Engineer: Which surface of bacterial 50S ribosomal protein L30 does this 85-residue minibinder cover?

The target sequence is MLRIKLVKSPIGQNPKNRATTQALGLRKISQVIEKEDTPSVRGMVHAIHHMLQVWDGETLIHDGTKVRKKATRKGRKPSEKRGADK

The starting binder is SDEEDYREFMRVMREFRRRRPDLSMEYVGDIFDLARNGLEEGLSEREIYRRTLNWGEENYPEDIRDEEMHREIFRRFYEYHKRNQ

Predicted starting complex, target first:
């Protein structure tokens, strides 16, 4: 079982991330849900991990409150113009 | 409705981006949601505003620097949600 908490509003997200949030059944900041640990759920969690806090048992595996808000990290090259741009 | 909410959210975004082109959609979106949540919980306007300010200080330190803009955005969403209760 994964415990999943929404920590960013869906309305401020792009349409794809809003749809993924809805598919998980999350609607409001601070809402907590539990989901079975399946490849489908893991895929959705990975896609929007910046909006979530996620626990696998007692282990916090994603913390969206700590995801960087700046575009570029030191020592990491930004995506090329033809690549993913997130 | 969800469609009406998004329309109001985007209207506010476009209006305030004229003054601050780098205004974060995530920051504004969180204010939108927190204002609605606070009204649903029965909190006073002042209590909800303080919540949004604390949230902004914690999560959006660059955006919260403009306290006047924060207050304007909050008031728009608070009045919107209150009217649609």
């Amino acid at each position: 079982m994964l415990r999943i908490k929404l920590v960013k509003s869906p309305i401020g997200q792009n349409p794809k991330n809003r749809a993924t949030t809805q598919a998980l059944g999350l609607r409001k900041i601070s809402q907590v849900i539990e989901k079975e640990d399946t490849p489908s759920v893991r895929g959705m969690v990975h896609a929007i991990h910046h909006m979530l806090q996620v626990w696998d048992g007692e282990t916090l595996i994603h913390d969206g409150t700590k995801v960087r808000k700046k575009a570029t990290r030191k020592g990491r090259k930004p995506s090329e113009k033809r690549g993913a741009d997130k | 409705s969800d469609e009406e909410d998004y329309r109001e959210f985007m209207r506010v975004m476009r209006e305030f981006r004229r003054r601050r082109p780098d205004l974060s959609m995530e920051y504004v979106g969180d204010i939108f949601d927190l204002a609605r949540n606070g009204l649903e919980e029965g909190l006073s306007e002042r209590e909800i505003y303080r919540r949004t300010l604390n949230w902004g200080e914690e999560n959006y330190p660059e955006d919260i620097r403009d306290e006047e803009m924060h207050r304007e955005i909050f008031r728009r969403f608070y009045e919107y949600h209150k009217r649609n209760q």

Analyst: It covers a patch of loops and helix, mainly target residues Val7 to Gln13, Arg18, Lys28 and Ile29, where positive charges flank the hydrophobic Ile11 and Ile29. The binder lays its second helix across this patch, with the first and third helices alongside. The structures here are modeled, so every effect on binding is a prediction, not a measurement.

Engineer: What happens with Arg18Pro and Glu26Asp together in the binder?

Analyst: Predicted binding is essentially unchanged, so the parent sequence, the best design so far, stays. Binder position 18, in the first helix, has no lasting target contact as either residue. In the second helix, Asp26 keeps the salt bridge to target Lys8 and the hydrogen bond to Gln13, though it no longer rests against Gln13 and the binder moves. The shorter acid seems able to do similar polar work.

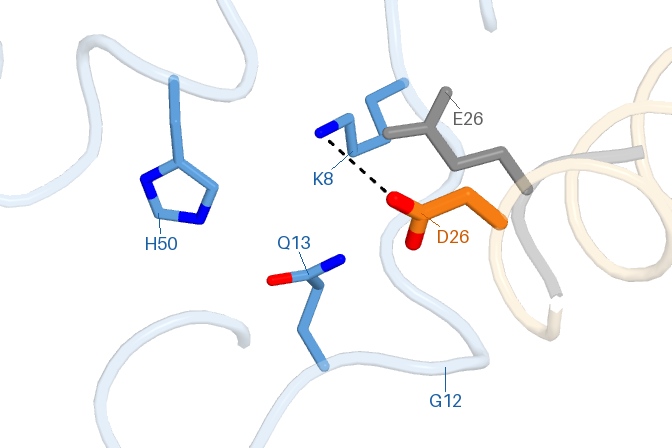
Glu26Asp near target Lys8, Gly12 and Gln13, with the old side chain gray, the new one orange and target residues blue. Here and below, any dashes link polar atoms that lie close in one sampled model; some don't hold up in repeat predictions, and the text doesn't count them.

Engineer: And Asp33Asn with Arg36Ser, both in the second helix?

Analyst: This mutant ranks higher and becomes the parent sequence. Asn33 still lies against target Ser9 and Ile29 and hydrogen-bonds to the Ile29 backbone, but trades the bond to Ser9 for one to the Arg27 backbone. An amide can donate hydrogen bonds to backbone carbonyls, which a charged aspartate cannot. Binder Arg36 only grazes target Arg27, and Ser36 has no regular contact. This mutant alone cannot divide the credit.

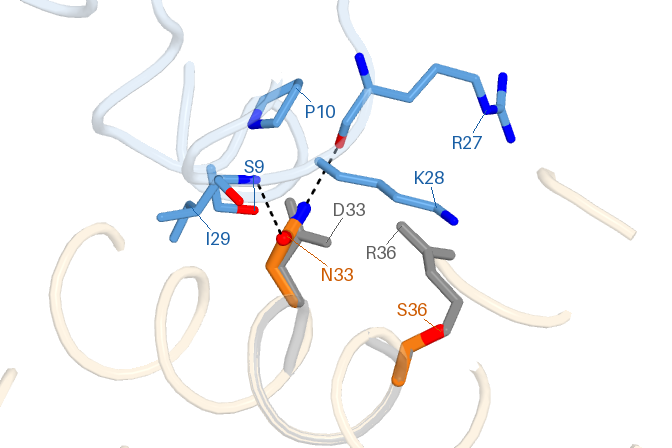
Asp33Asn and Arg36Ser near target Ser9, Arg27, Lys28 and Ile29, with the old binder laid onto the new pose.

Engineer: What does Trp55Arg do in the third helix?

Analyst: The mutant is far less likely to bind, by the model. Trp55 covers target Val7 and Ile29, whereas arginine offers only a hydrogen bond to the Val7 backbone. The binder repositions, and its Glu26 stops resting against target Lys8. A polar bond is probably a poor substitute for a broad ring over hydrophobic side chains.

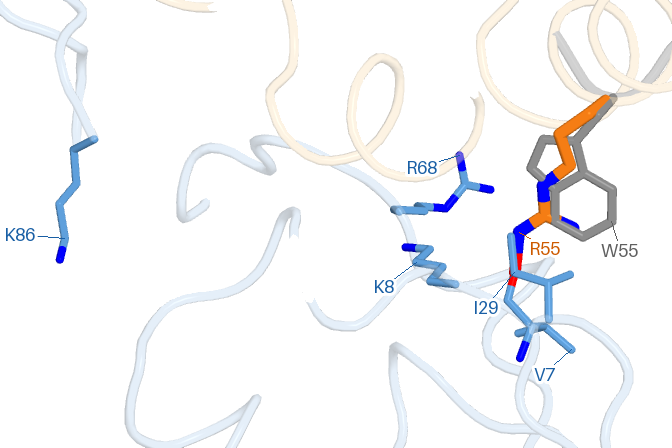
Trp55Arg with target Val7, Lys8 and Ile29.

Engineer: How does Asn33Ala fare?

Analyst: Predicted binding is sharply reduced. Alanine still touches target Ser9 and Ile29 but cannot make the hydrogen bonds to the Arg27 and Ile29 backbone. As the binder resettles, its Asn37 leaves target Lys28, and its Glu26 leans on Gln13 instead of Lys8. Those hydrogen bonds may be what holds the helix in register.

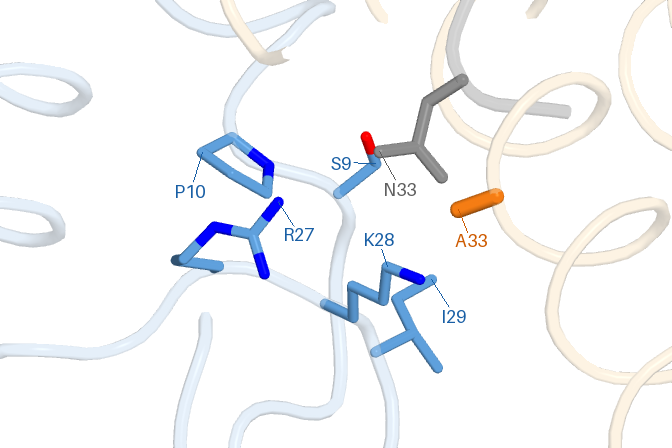
Asn33Ala with target Ser9, Arg27 and Ile29.

Engineer: What about Asp30Glu, in the second helix?

Analyst: It ranks much lower. Asp30 hydrogen-bonds to the backbone of target Ser9 and sits against Ile29. With glutamate, the model finds no reliable placement for the binder, so new contacts cannot be described. Since the charge is the same, the extra length may be the difficulty.

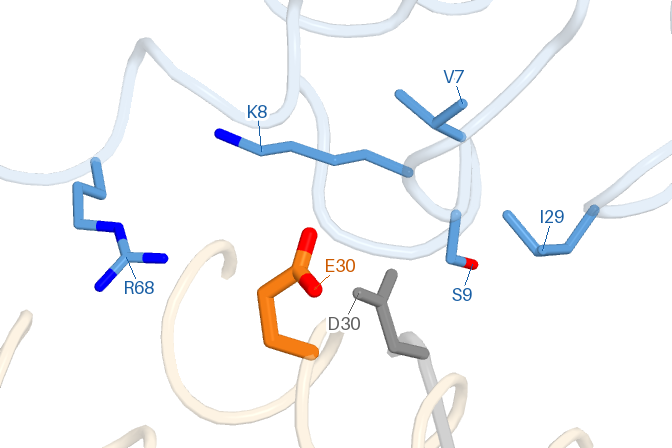
Asp30Glu with target Val7, Lys8, Ser9 and Ile29.

Engineer: What comes of Tyr60His, in a binder loop?

Analyst: The mutant is inferior by the score. Tyr60 lies against target Arg68, outside the main patch, while histidine keeps no consistent contact. The larger tyrosine may simply reach the target more readily.

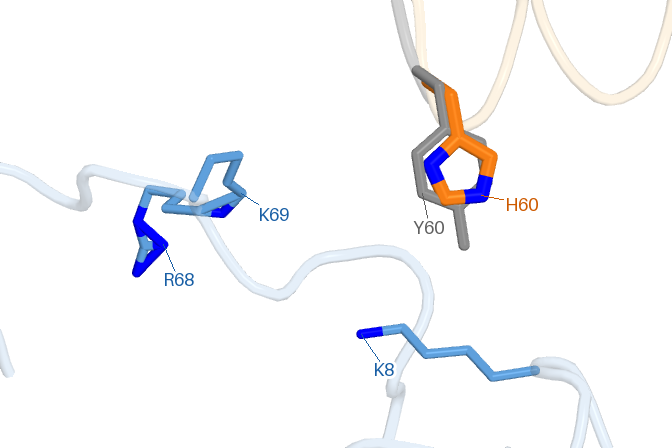
Tyr60His with target Lys8, Arg68 and Lys69.

Engineer: Suppose Asn33Asp restores the starting residue, with Ser36 still in place?

Analyst: That is expected to be a weaker binder. Asp33 stays against target Ser9 and Ile29 and hydrogen-bonds to Ser9, but the bonds to the Arg27 and Ile29 backbone disappear. The binder shifts and its Ser36 gains a hydrogen bond to target Lys28, evidently without making up the loss. This isolates a benefit of Asn33, plausibly its ability to donate to the backbone.

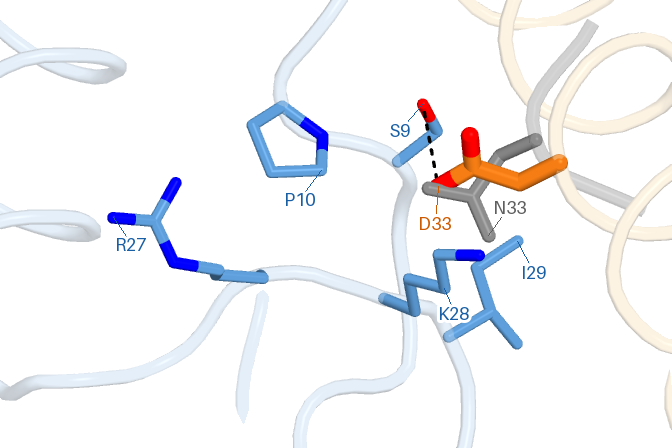
Asn33Asp with target Ser9, Arg27, Lys28 and Ile29.

Engineer: How do Asp2Ser and Asn37His work out together?

Analyst: The mutant is greatly inferior by the score. Asp2, in the first helix, just brushes target Arg27, and serine loses that touch. In the second helix, His37 rests on target Lys28 as Asn37 does, though the binder sits differently. These small contact changes do not explain so large a drop, and neither replacement can be singled out.

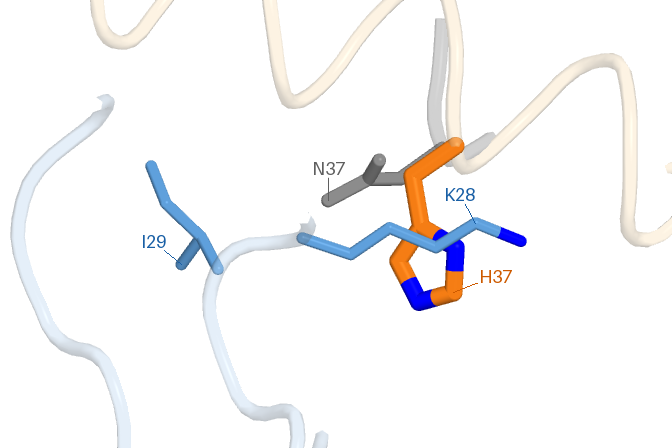
Asn37His with target Lys28 and Ile29.

Engineer: And Glu58Lys combined with Tyr60Phe?

Analyst: Predicted binding falls steeply. Position 58, in the third helix, has no persistent target contact before or after. Phe60 loses the contact Tyr60 makes with target Arg68, and the binder moves. Turning an acid into a base may be costly against such a positive target, as may losing the hydroxyl, but the two effects are not separated.

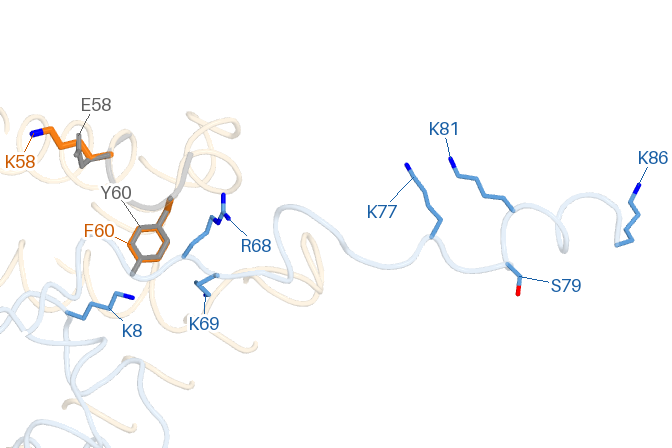
Glu58Lys and Tyr60Phe with target residues including Lys8, Arg68 and Lys69.

Engineer: What is the effect of Glu26Gln?

Analyst: Predicted binding is improved, and this mutant is the new parent sequence. The salt bridge to target Lys8 goes, but glutamine still lies along Lys8 and hydrogen-bonds to Gln13. With the binder slightly differently arranged or not, the modeled pose does change, and Gln26 also nestles against Gly12 and Gln13 and hydrogen-bonds to the Ser9 backbone. That broader fit may outweigh the lost charge pair.

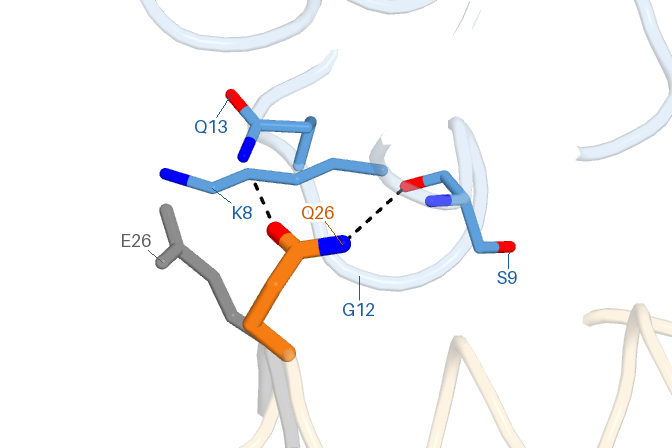
Glu26Gln with target Lys8, Ser9, Gly12 and Gln13.

Engineer: What follows from Met25Gln with Tyr60Arg?

Analyst: This mutant ranks lower. Met25, in the second helix, only skims target Gly12, while Gln25 sits against it and hydrogen-bonds to its backbone. Tyr60, which in this parent lightly touches target Lys8, gives way to an arginine with no steady partner. Added positive charge could be responsible, but either replacement may carry the cost, and a new hydrogen bond does not guarantee a gain.

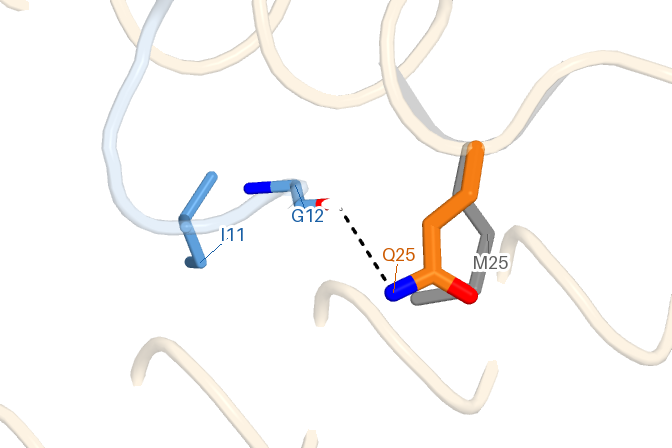
Met25Gln with target Ile11 and Gly12.

Engineer: What about Tyr6Gln together with Asn33Asp?

Analyst: The mutant is expected to be a much weaker binder. Tyr6, in the first helix, presses against target Ile11 and Arg18, which glutamine hardly reaches. Asp33 stays beside target Ser9 and Ile29 but lacks the backbone hydrogen bonds of Asn33. Asn33Asp alone costs less in the earlier parent, which suggests that the ring matters too, although the backgrounds differ.

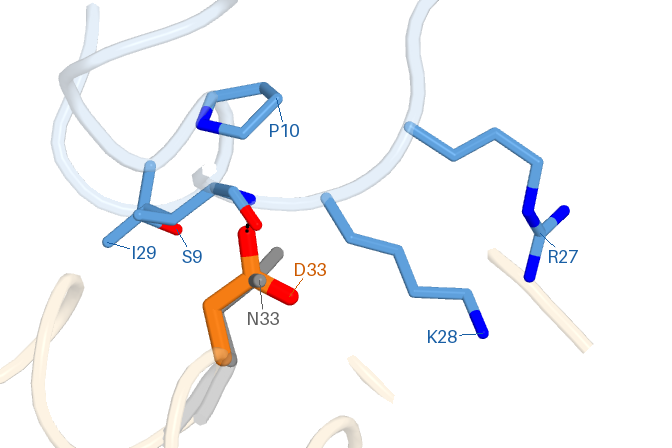
Asn33Asp with target Ser9, Pro10, Arg27 and Ile29.

Engineer: How does Gln26Asp compare?

Analyst: It ranks about level, and the parent sequence keeps Gln26. Aspartate gives up the bond to the target Ser9 backbone and the close fit against Gly12 and Gln13, but keeps the Gln13 hydrogen bond and forms a salt bridge with Lys8. The binder adjusts, bringing its Met25 against Gly12. These exchanges seem to balance, so the advantage of glutamine over glutamate is unlikely to be just the removal of charge.

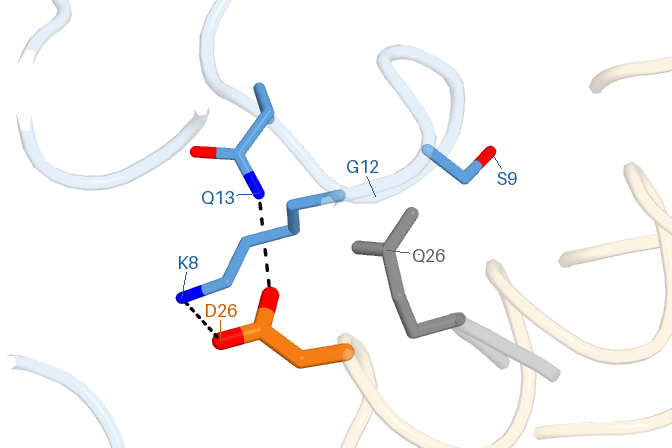
Gln26Asp with target Lys8, Ser9, Gly12 and Gln13.

Engineer: What does Glu40Lys do, further along the second helix?

Analyst: The mutant is less likely to bind, by the model. Glu40 forms salt bridges with target Arg27 and Lys28. Lysine loses them and places a positive charge near Arg27, presumably turning attraction into repulsion.

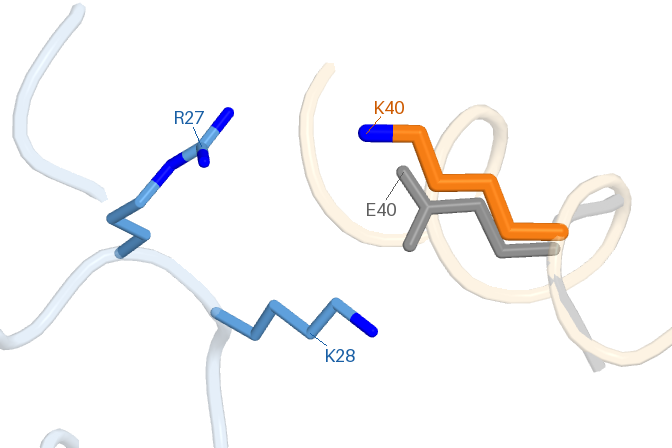
Glu40Lys with target Arg27 and Lys28.

Engineer: And Phe9Ala, in the first helix?

Analyst: Predicted binding is reduced. Phe9 spans target Ile11 and Gly12, whereas alanine reaches only Ile11. Binder Met25 comes to rest against Gly12, but apparently cannot replace the cover a large ring provides.

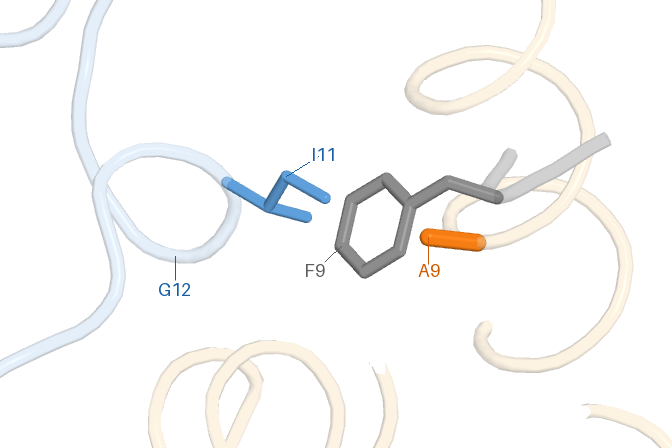
Phe9Ala with target Ile11 and Gly12.

Engineer: What happens with Phe9Pro and Asp30Asn together?

Analyst: This mutant ranks far lower. The model cannot place it with confidence, so there is no telling what replaces the contacts of Phe9 with target Ile11 and Gly12, or of Asp30 with Ser9 and Ile29. Proline removes the aromatic ring and can distort a helix, while asparagine removes a charge and alters hydrogen bonding. Either could contribute.

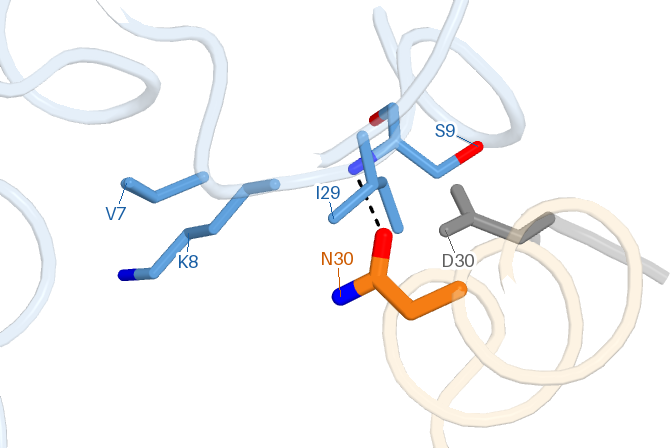
Asp30Asn with target Val7, Lys8, Ser9 and Ile29.

Engineer: Which design comes out best overall?

Analyst: The one carrying Glu26Gln, Asp33Asn and Arg36Ser. It ranks above the starting binder, and its interface is predicted with confidence.

Its sequence is SDEEDYREFMRVMREFRRRRPDLSMQYVGDIFNLASNGLEEGLSEREIYRRTLNWGEENYPEDIRDEEMHREIFRRFYEYHKRNQ

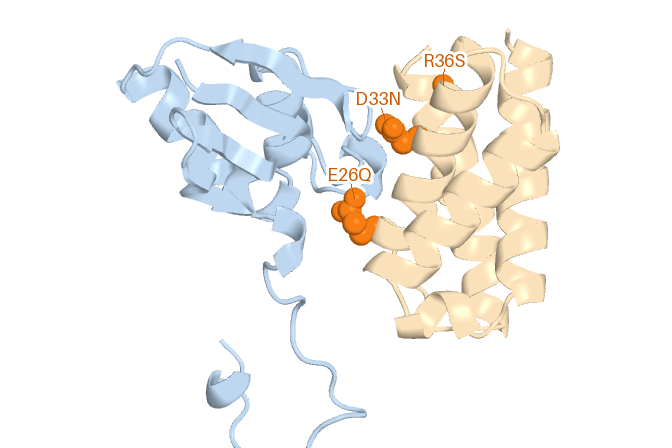
The whole final complex, with the target pale blue, the binder pale orange and side chains that differ from the start as orange spheres.

Engineer: So what does this target want from a binder?

Analyst: The predictions favor a helix whose polar side chains meet the target's exposed backbone. Binder position 33 does best with asparagine, bonding to the backbone of target Arg27 and Ile29. Position 30 favors the short aspartate against the Ser9 backbone. At position 26, beside target Lys8 and Gln13, glutamine outranks glutamate, and aspartate does about as well as glutamine.

Around these, the predictions favor large aromatic side chains on the binder: Trp55 over target Val7 and Ile29, Phe9 over Ile11 and Gly12, and probably Tyr6 against Ile11 and Arg18. Binder Glu40 supplies an acid for target Arg27 and Lys28, and the outlying Tyr60 is worth keeping. Binder Gly29, Phe32 and Leu34 also make contact but are untested. The changes to avoid are shrinking the aromatic residues, lengthening Asp30, removing the amide at 33, and putting positive charge at 40 or 55.